A tryptophan on one of the target's helices marks this binding site, with aspartates beside it and a largely nonpolar stretch of helix, strand and loop nearby. The target is a helix-turn-helix DNA binding domain protein from an unclassified Sourvirus, and its partner is a 63-residue helical minibinder.

Target sequence: MTRQSYVEGQGELLRARRNYMGLDPVDLAELLGFNADSGAQHVKKIERNQKDCPEAVFTRVAELTRAFDVIVDDLIEDWETNGAPEVMPIVRGCDPLYRAAAGRAAVEYGNITPIIVGGDQPQTARKAG

Starting binder: MRLSDFMSAEDQRELARNHPEASALLLRFVGSYAGSTSPAAIGLVRSVVDGFIEEFLERDRRQ

Here is the predicted structure of the unmutated complex.
Amino acid sequence: MTRQSYVEGQGELLRARRNYMGLDPVDLAELLGFNADSGAQHVKKIERNQKDCPEAVFTRVAELTRAFDVIVDDLIEDWETNGAPEVMPIVRGCDPLYRAAAGRAAVEYGNITPIIVGGDQPQTARKAG
Amino acid sequence: MRLSDFMSAEDQRELARNHPEASALLLRFVGSYAGSTSPAAIGLVRSVVDGFIEEFLERDRRQ
């Protein structure tokens, strides 16, 4: 028997966790398995306390935050031990949690060049720094 | 780790044939992790390889 319960008034915390990970509402909706057409709006409504957050969703976002921190720390440790890539491909089909965590790790580590991948010129980065 | 741990030989050949610059970039990126056994590095490489497959190979196959 499955019970649906809700967490009241915690939209600001959910938004803070999403922003901490550097995810937009579309990314978070994807990670939560929400409908592609309406999931981002659903995330926004929960964050604005216009809808109560199901407890399972609230728990899942906390788990994602912890996974994000682990991935970031492990990547940096790996790069310190084994050497870092000089370039980091940014590709749309990549898992949003790994993309976000890799971006955070790259900023903290330094000397890693992002390369936007898509179309015919993967080495041509419009926003590469 | 090696690209063959994440991507079939057939997919590797198709990528190299149809998208040689993307293929070279992916090989360079994965090669940076040759000595790594980190679970986060493995997860990142798998996510990026899957992204390349979706962006370059699955898009072509839908034509």

All structures and binding outcomes here are computed predictions, not measurements. Each variant is made from, and compared with, the best design so far, called the baseline.

The first variant changes E to Q at position 21, in the binder's second helix, where the glutamate has no lasting contact with the target. The predicted verdict is neutral for binding, and the baseline stands. The glutamine finds no steady partner either. Elsewhere, binder R59 no longer sits near the like-charged target R92, with no evident benefit.

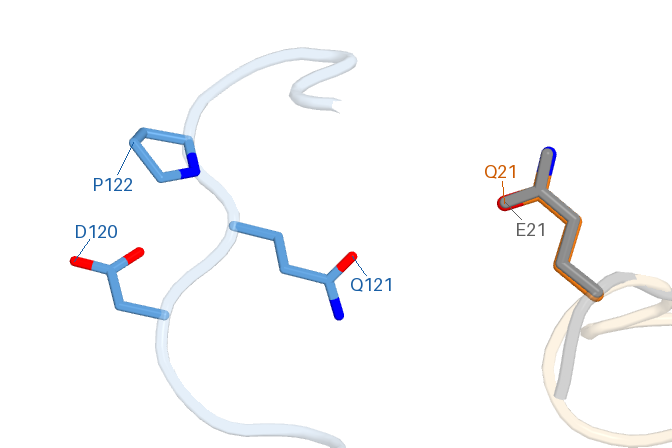
E to Q at position 21, with the old side chain in gray, the new one in orange, and target D120, Q121 and P122 in blue. Here and below, any dashes link polar atoms that lie close in one sampled model; the text follows the consensus of the predictions, so the two can differ.

Next comes A to P at position 9, a residue of the binder's first helix that does not engage the target. Predicted binding stays put, and the change is set aside. Proline restricts the backbone and can disrupt a helix, but this spot, still clear of the interface, seems to tolerate it.

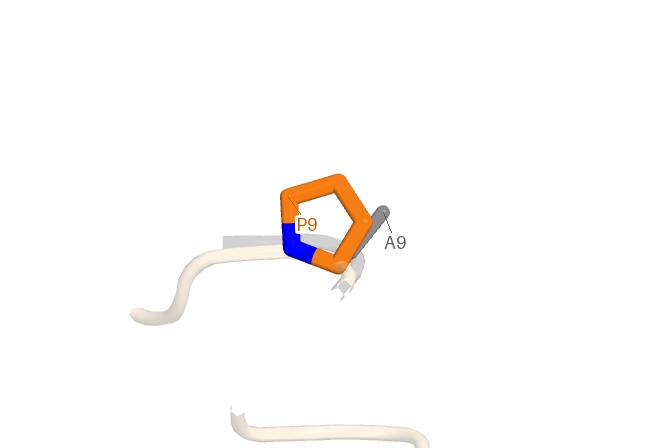
A to P at position 9, with no target residue near enough to draw.

One variant combines S to T at position 32, L to M at position 44 and F to M at position 52. In the baseline, the serine rests on target P85, the leucine on target L75, M88, Y98 and A102, and the phenylalanine on target P89, V91 and V117. With these changes introduced, modelled affinity falls, so none is kept. Binder T32 adds target A84, but M44 loses target Y98 and M52 holds only target V91. Flexible methionines may cover these surfaces less well than a branched chain and a ring do, though the three effects cannot be separated.

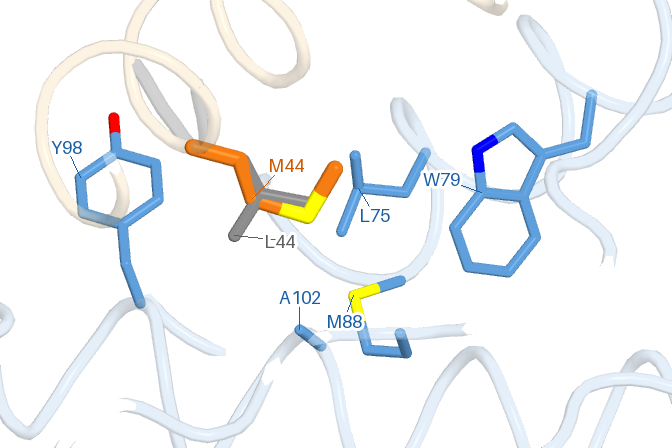
L to M at position 44, among target L75, W79, M88, Y98 and A102.

Another alters the binder's third helix, with L to I at position 44, G to L at position 51 and E to G at position 55. The original leucine sits in the nonpolar cluster just described, the glycine grazes target V91, G93 and C94, and the glutamate lies against target V91 and G118. Together the changes decrease predicted affinity, and they are dropped. Binder I44 now meets only target L75 and D78, L51 presses on target V91, C94, D95 and Y98, and G55 makes little contact. The whole binder shifts, and its S36 and S38 lose hold of target D78. Added bulk at 51 or altered branching at 44 could be responsible.

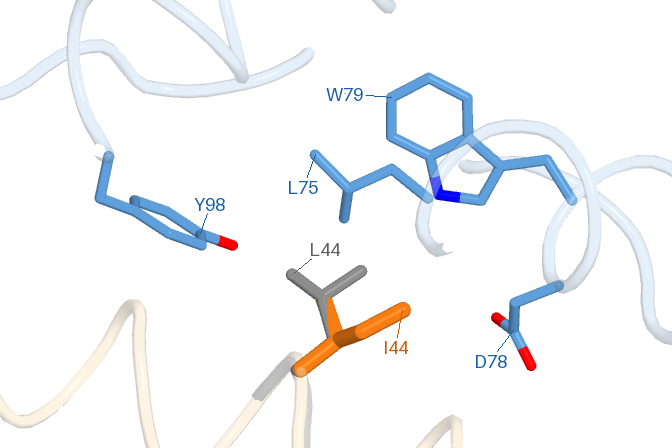
L to I at position 44, with the old binder laid onto the new pose beside target L75, D78, W79 and Y98.

G to V at position 51 changes that lightly touching glycine alone. In the model this disfavors binding, so glycine stays. The valine packs against target V91, G93 and C94, but binder F29, F52 and E55 lose their contacts with target P85, P89 and V91, respectively. A branched side chain probably acts as a wedge where the helix runs close to the target loop. A local gain in contact can cost packing elsewhere.

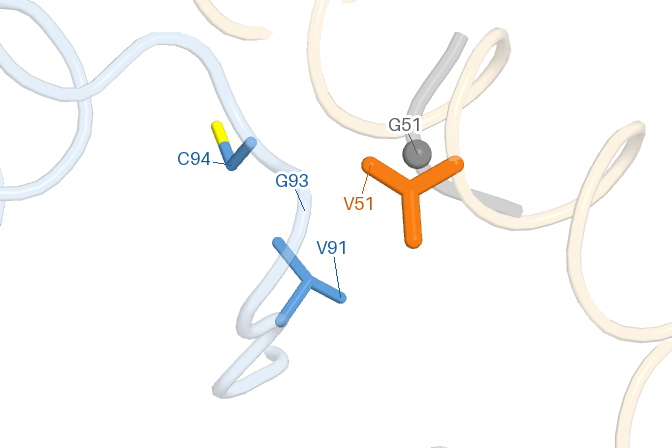
G to V at position 51, facing target V91, G93 and C94.

A to V at position 40 enlarges a binder residue that rests on I71, D74 and L75 of a target helix. The computed verdict is neutral, and alanine is retained. Valine touches the same residues, while binder S47 gains a hydrogen bond to the target D95 backbone and binder S38 and E55 each lose some packing. There appears to be room for the extra carbons, but no net reward.

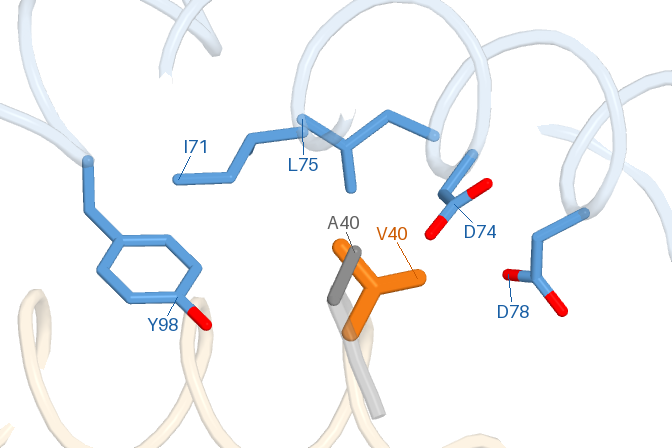
A to V at position 40, with target I71, D74, L75, D78 and Y98.

G to N at position 35 falls in the loop between the binder's second and third helices, where the glycine just brushes target N82. Predicted binding goes up, and this variant becomes the baseline. The asparagine also only brushes N82, so the contacts do not explain the gain. One possibility is that asparagine, which accepts many of the turn shapes that glycine adopts, makes the loop less floppy.

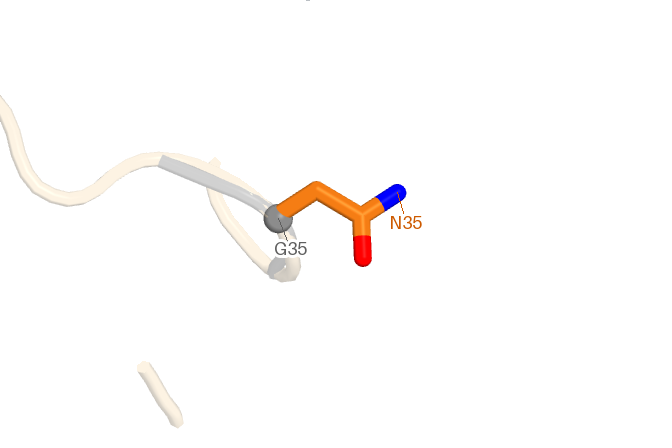
G to N at position 35, with no target residue close enough to show.

S to L at position 47 replaces a small polar binder residue that, in this baseline, lightly touches target C94, D95 and Y98. With leucine introduced, modelled affinity falls sharply, and serine stays. The leucine packs against those same residues, while binder A40 loses target I71. Its bulk may hinder the seating of the helix, or it may shield the charge of target D95 from water without offering a polar partner.

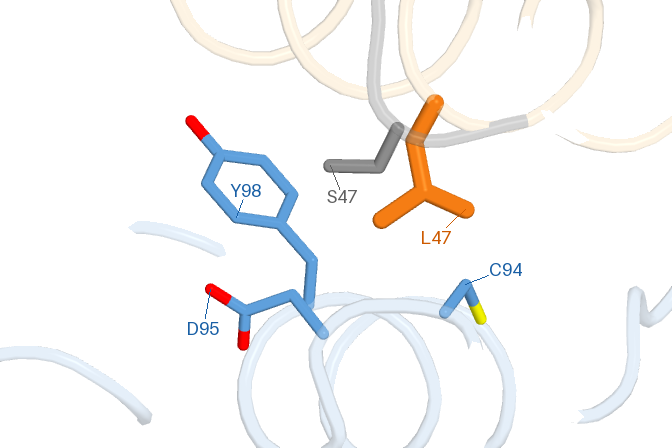
S to L at position 47, beside target C94, D95 and Y98.

F to H at position 29 swaps a ring on the binder's second helix that lies against target P85, M88 and P89. The change increases predicted affinity and joins N35 in the baseline. Histidine keeps that packing and adds a hydrogen bond to the backbone of target V87, while binder E55 gains one to the backbone of target G119. A ring with polar nitrogens plausibly suits a strand that offers both nonpolar side chains and an available backbone group.

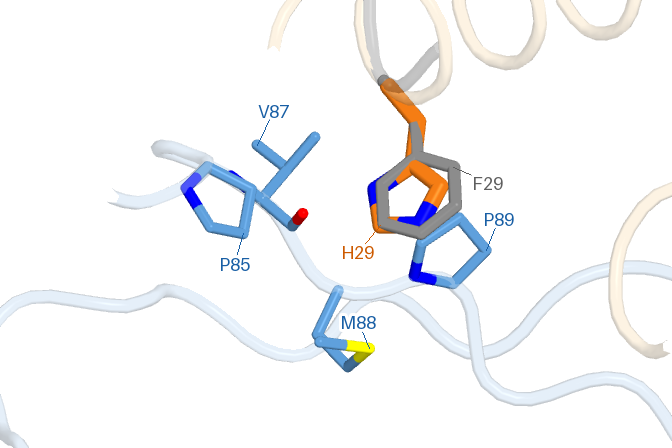
F to H at position 29, against target P85, V87, M88 and P89.

The next variant carries S to H at position 32, S to Y at position 38 and F to V at position 52. The serines touch target P85 and D78, respectively, and the phenylalanine spans target P89, V91 and V117. The set has a neutral influence on predicted binding and is not adopted. Binder H32 packs against target A84 and P85 and hydrogen-bonds to the G83 backbone. Binder Y38 lies along target D74, E77 and D78 and bonds to T81. However, binder V52 reaches only target V91, binder R28 loses its salt bridge to target E86, and binder H29 loses its backbone bond. The gains and losses may simply cancel.

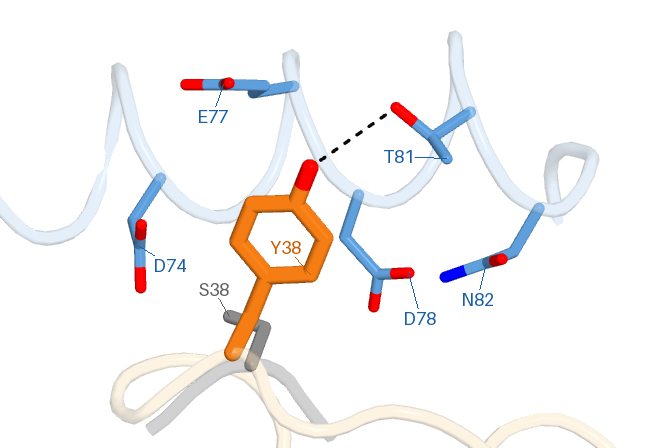
S to Y at position 38, with target D74, E77, D78, T81 and N82.

V to T at position 49 puts a hydroxyl in place of a methyl on a binder residue with no steady target contact. The predicted verdict is neutral, leaving the baseline as it is. Threonine also stays off the target. Binder H29 nonetheless loses some packing and its bond to target V87, which cautions against treating that bond as the whole reason for histidine's earlier gain.

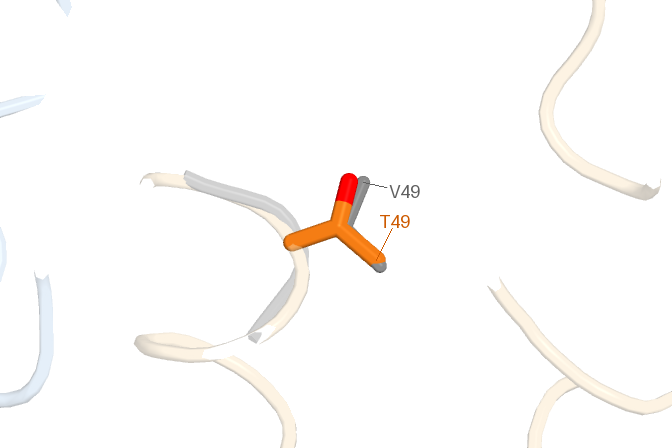
V to T at position 49, with no target residue within drawing range.

A to V at position 41 enlarges a binder residue that only skims target L75 and D78. Computed binding goes down, and alanine remains. The valine now presses on D78, the target aspartate that the binder's loop also engages. Crowding a charged group with nonpolar atoms is a possible cause, as is valine's weaker preference for helices. The same substitution is tolerated one position earlier, so its surroundings evidently matter.

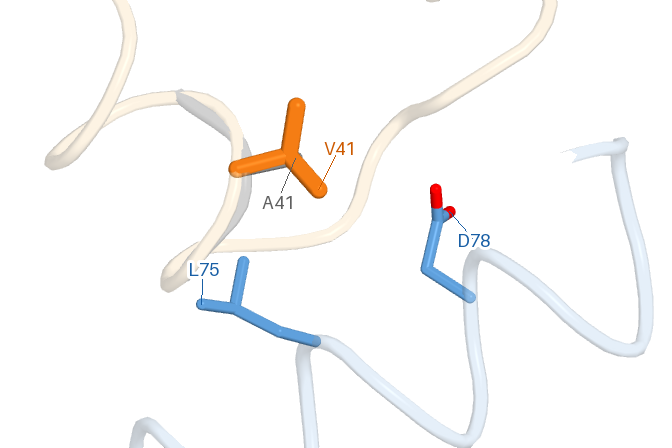
A to V at position 41, next to target L75 and D78.

L to K at position 44 puts a charge where the binder's leucine nestles among target L75, M88, Y98 and A102. With lysine introduced, predicted affinity falls steeply, and the change is discarded. The model cannot place this binder with confidence, so there are no new contacts to interpret. The likely problem is the cost of taking a charged amine out of water and into a nonpolar pocket.

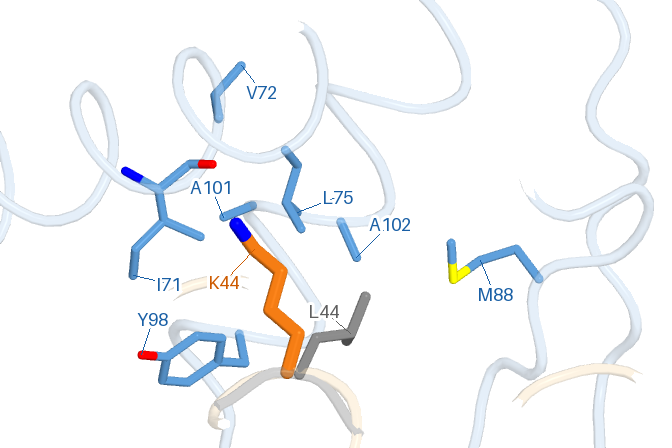
L to K at position 44, with the variant laid onto the earlier design's pose among target I71, V72, L75, M88, Y98, A101 and A102.

E to Q at position 55 removes the charge from a binder residue that touches target G118 and hydrogen-bonds to the G119 backbone. The change does not appreciably alter modelled affinity, and glutamate stays. Glutamine makes only glancing contact with target V91 and G118, suggesting that the lost interactions contribute little.

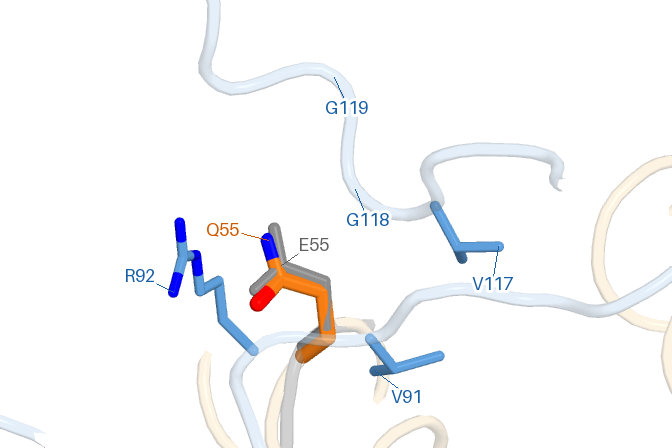
E to Q at position 55, near target V91, R92, V117, G118 and G119.

G to A at position 51 adds a single methyl where the binder's glycine grazes target V91, G93 and C94. Its predicted influence on binding is neutral, and it is not carried forward. Alanine packs against those residues without the losses elsewhere that accompany valine. This fits a narrow gap with space for a methyl and little more.

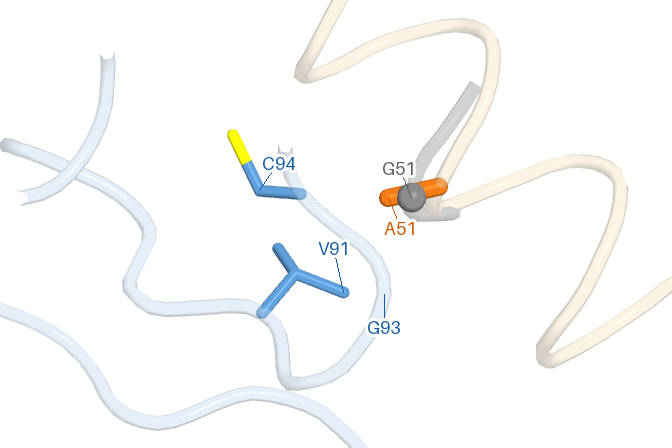
G to A at position 51, opposite target V91, G93 and C94.

Another variant combines H to F at position 29, Y to F at position 33 and V to T at position 49. The histidine lies on target P85, M88 and P89 and bonds to the V87 backbone. The tyrosine touches target P85 and hydrogen-bonds to W79, the site's tryptophan, while the valine has no steady partner. The predicted verdict is stabilizing for binding, and all three changes enter the baseline. Binder F29 keeps the packing without the backbone bond, F33 packs against target W79 and P85, and T49 stays off the target. Nonpolar contact may suit the tryptophan better than a hydroxyl that must shed water to bind. The earlier results at 29 and 49 make position 33 a tempting explanation, but it is never changed alone, so the credit belongs to the combination.

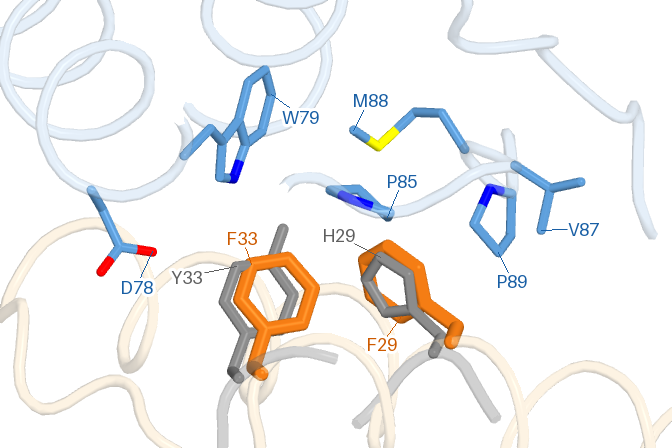
H to F at position 29 and Y to F at position 33, with target D78, W79, P85, V87, M88 and P89.

This variant is the best overall, with a confidently modelled interface and predicted binding far better than that of the starting binder. It differs from the start at N35, F33 and T49, with position 29 back to phenylalanine.

Final binder: MRLSDFMSAEDQRELARNHPEASALLLRFVGSFANSTSPAAIGLVRSVTDGFIEEFLERDRRQ

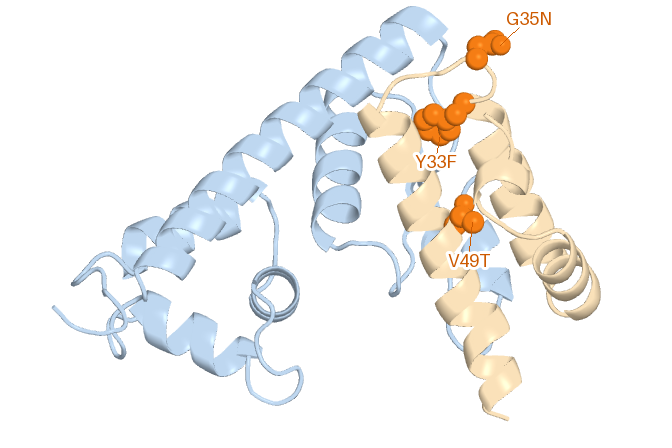
The whole final complex, with the target in pale blue, the binder in pale orange and the side chains that differ from the start as orange spheres.

For this target, the predictions favor a nonpolar core with polar contacts around it. Binder L44 fills the pocket formed by target L75, M88, Y98 and A102. Rings at binder positions 29 and 33 cover target W79, P85, M88 and P89. Histidine is preferred at 29 alongside Y33, but the best design has phenylalanine at both. Binder L25, V48, F52 and F56 extend the nonpolar cover across target P89, V91, I115 and V117. Around this core, binder R28 pairs with target E86, binder S36 bonds to target D78, and asparagine is favored over glycine at loop position 35.

The predictions also favor small residues where the binder's third helix runs close to the target: alanine at 41, serine at 47 and glycine or alanine at 51, with valine tolerated at 40. They argue against valine at 41 or 51, and most strongly against a bulky leucine at 47 or a charged lysine at 44.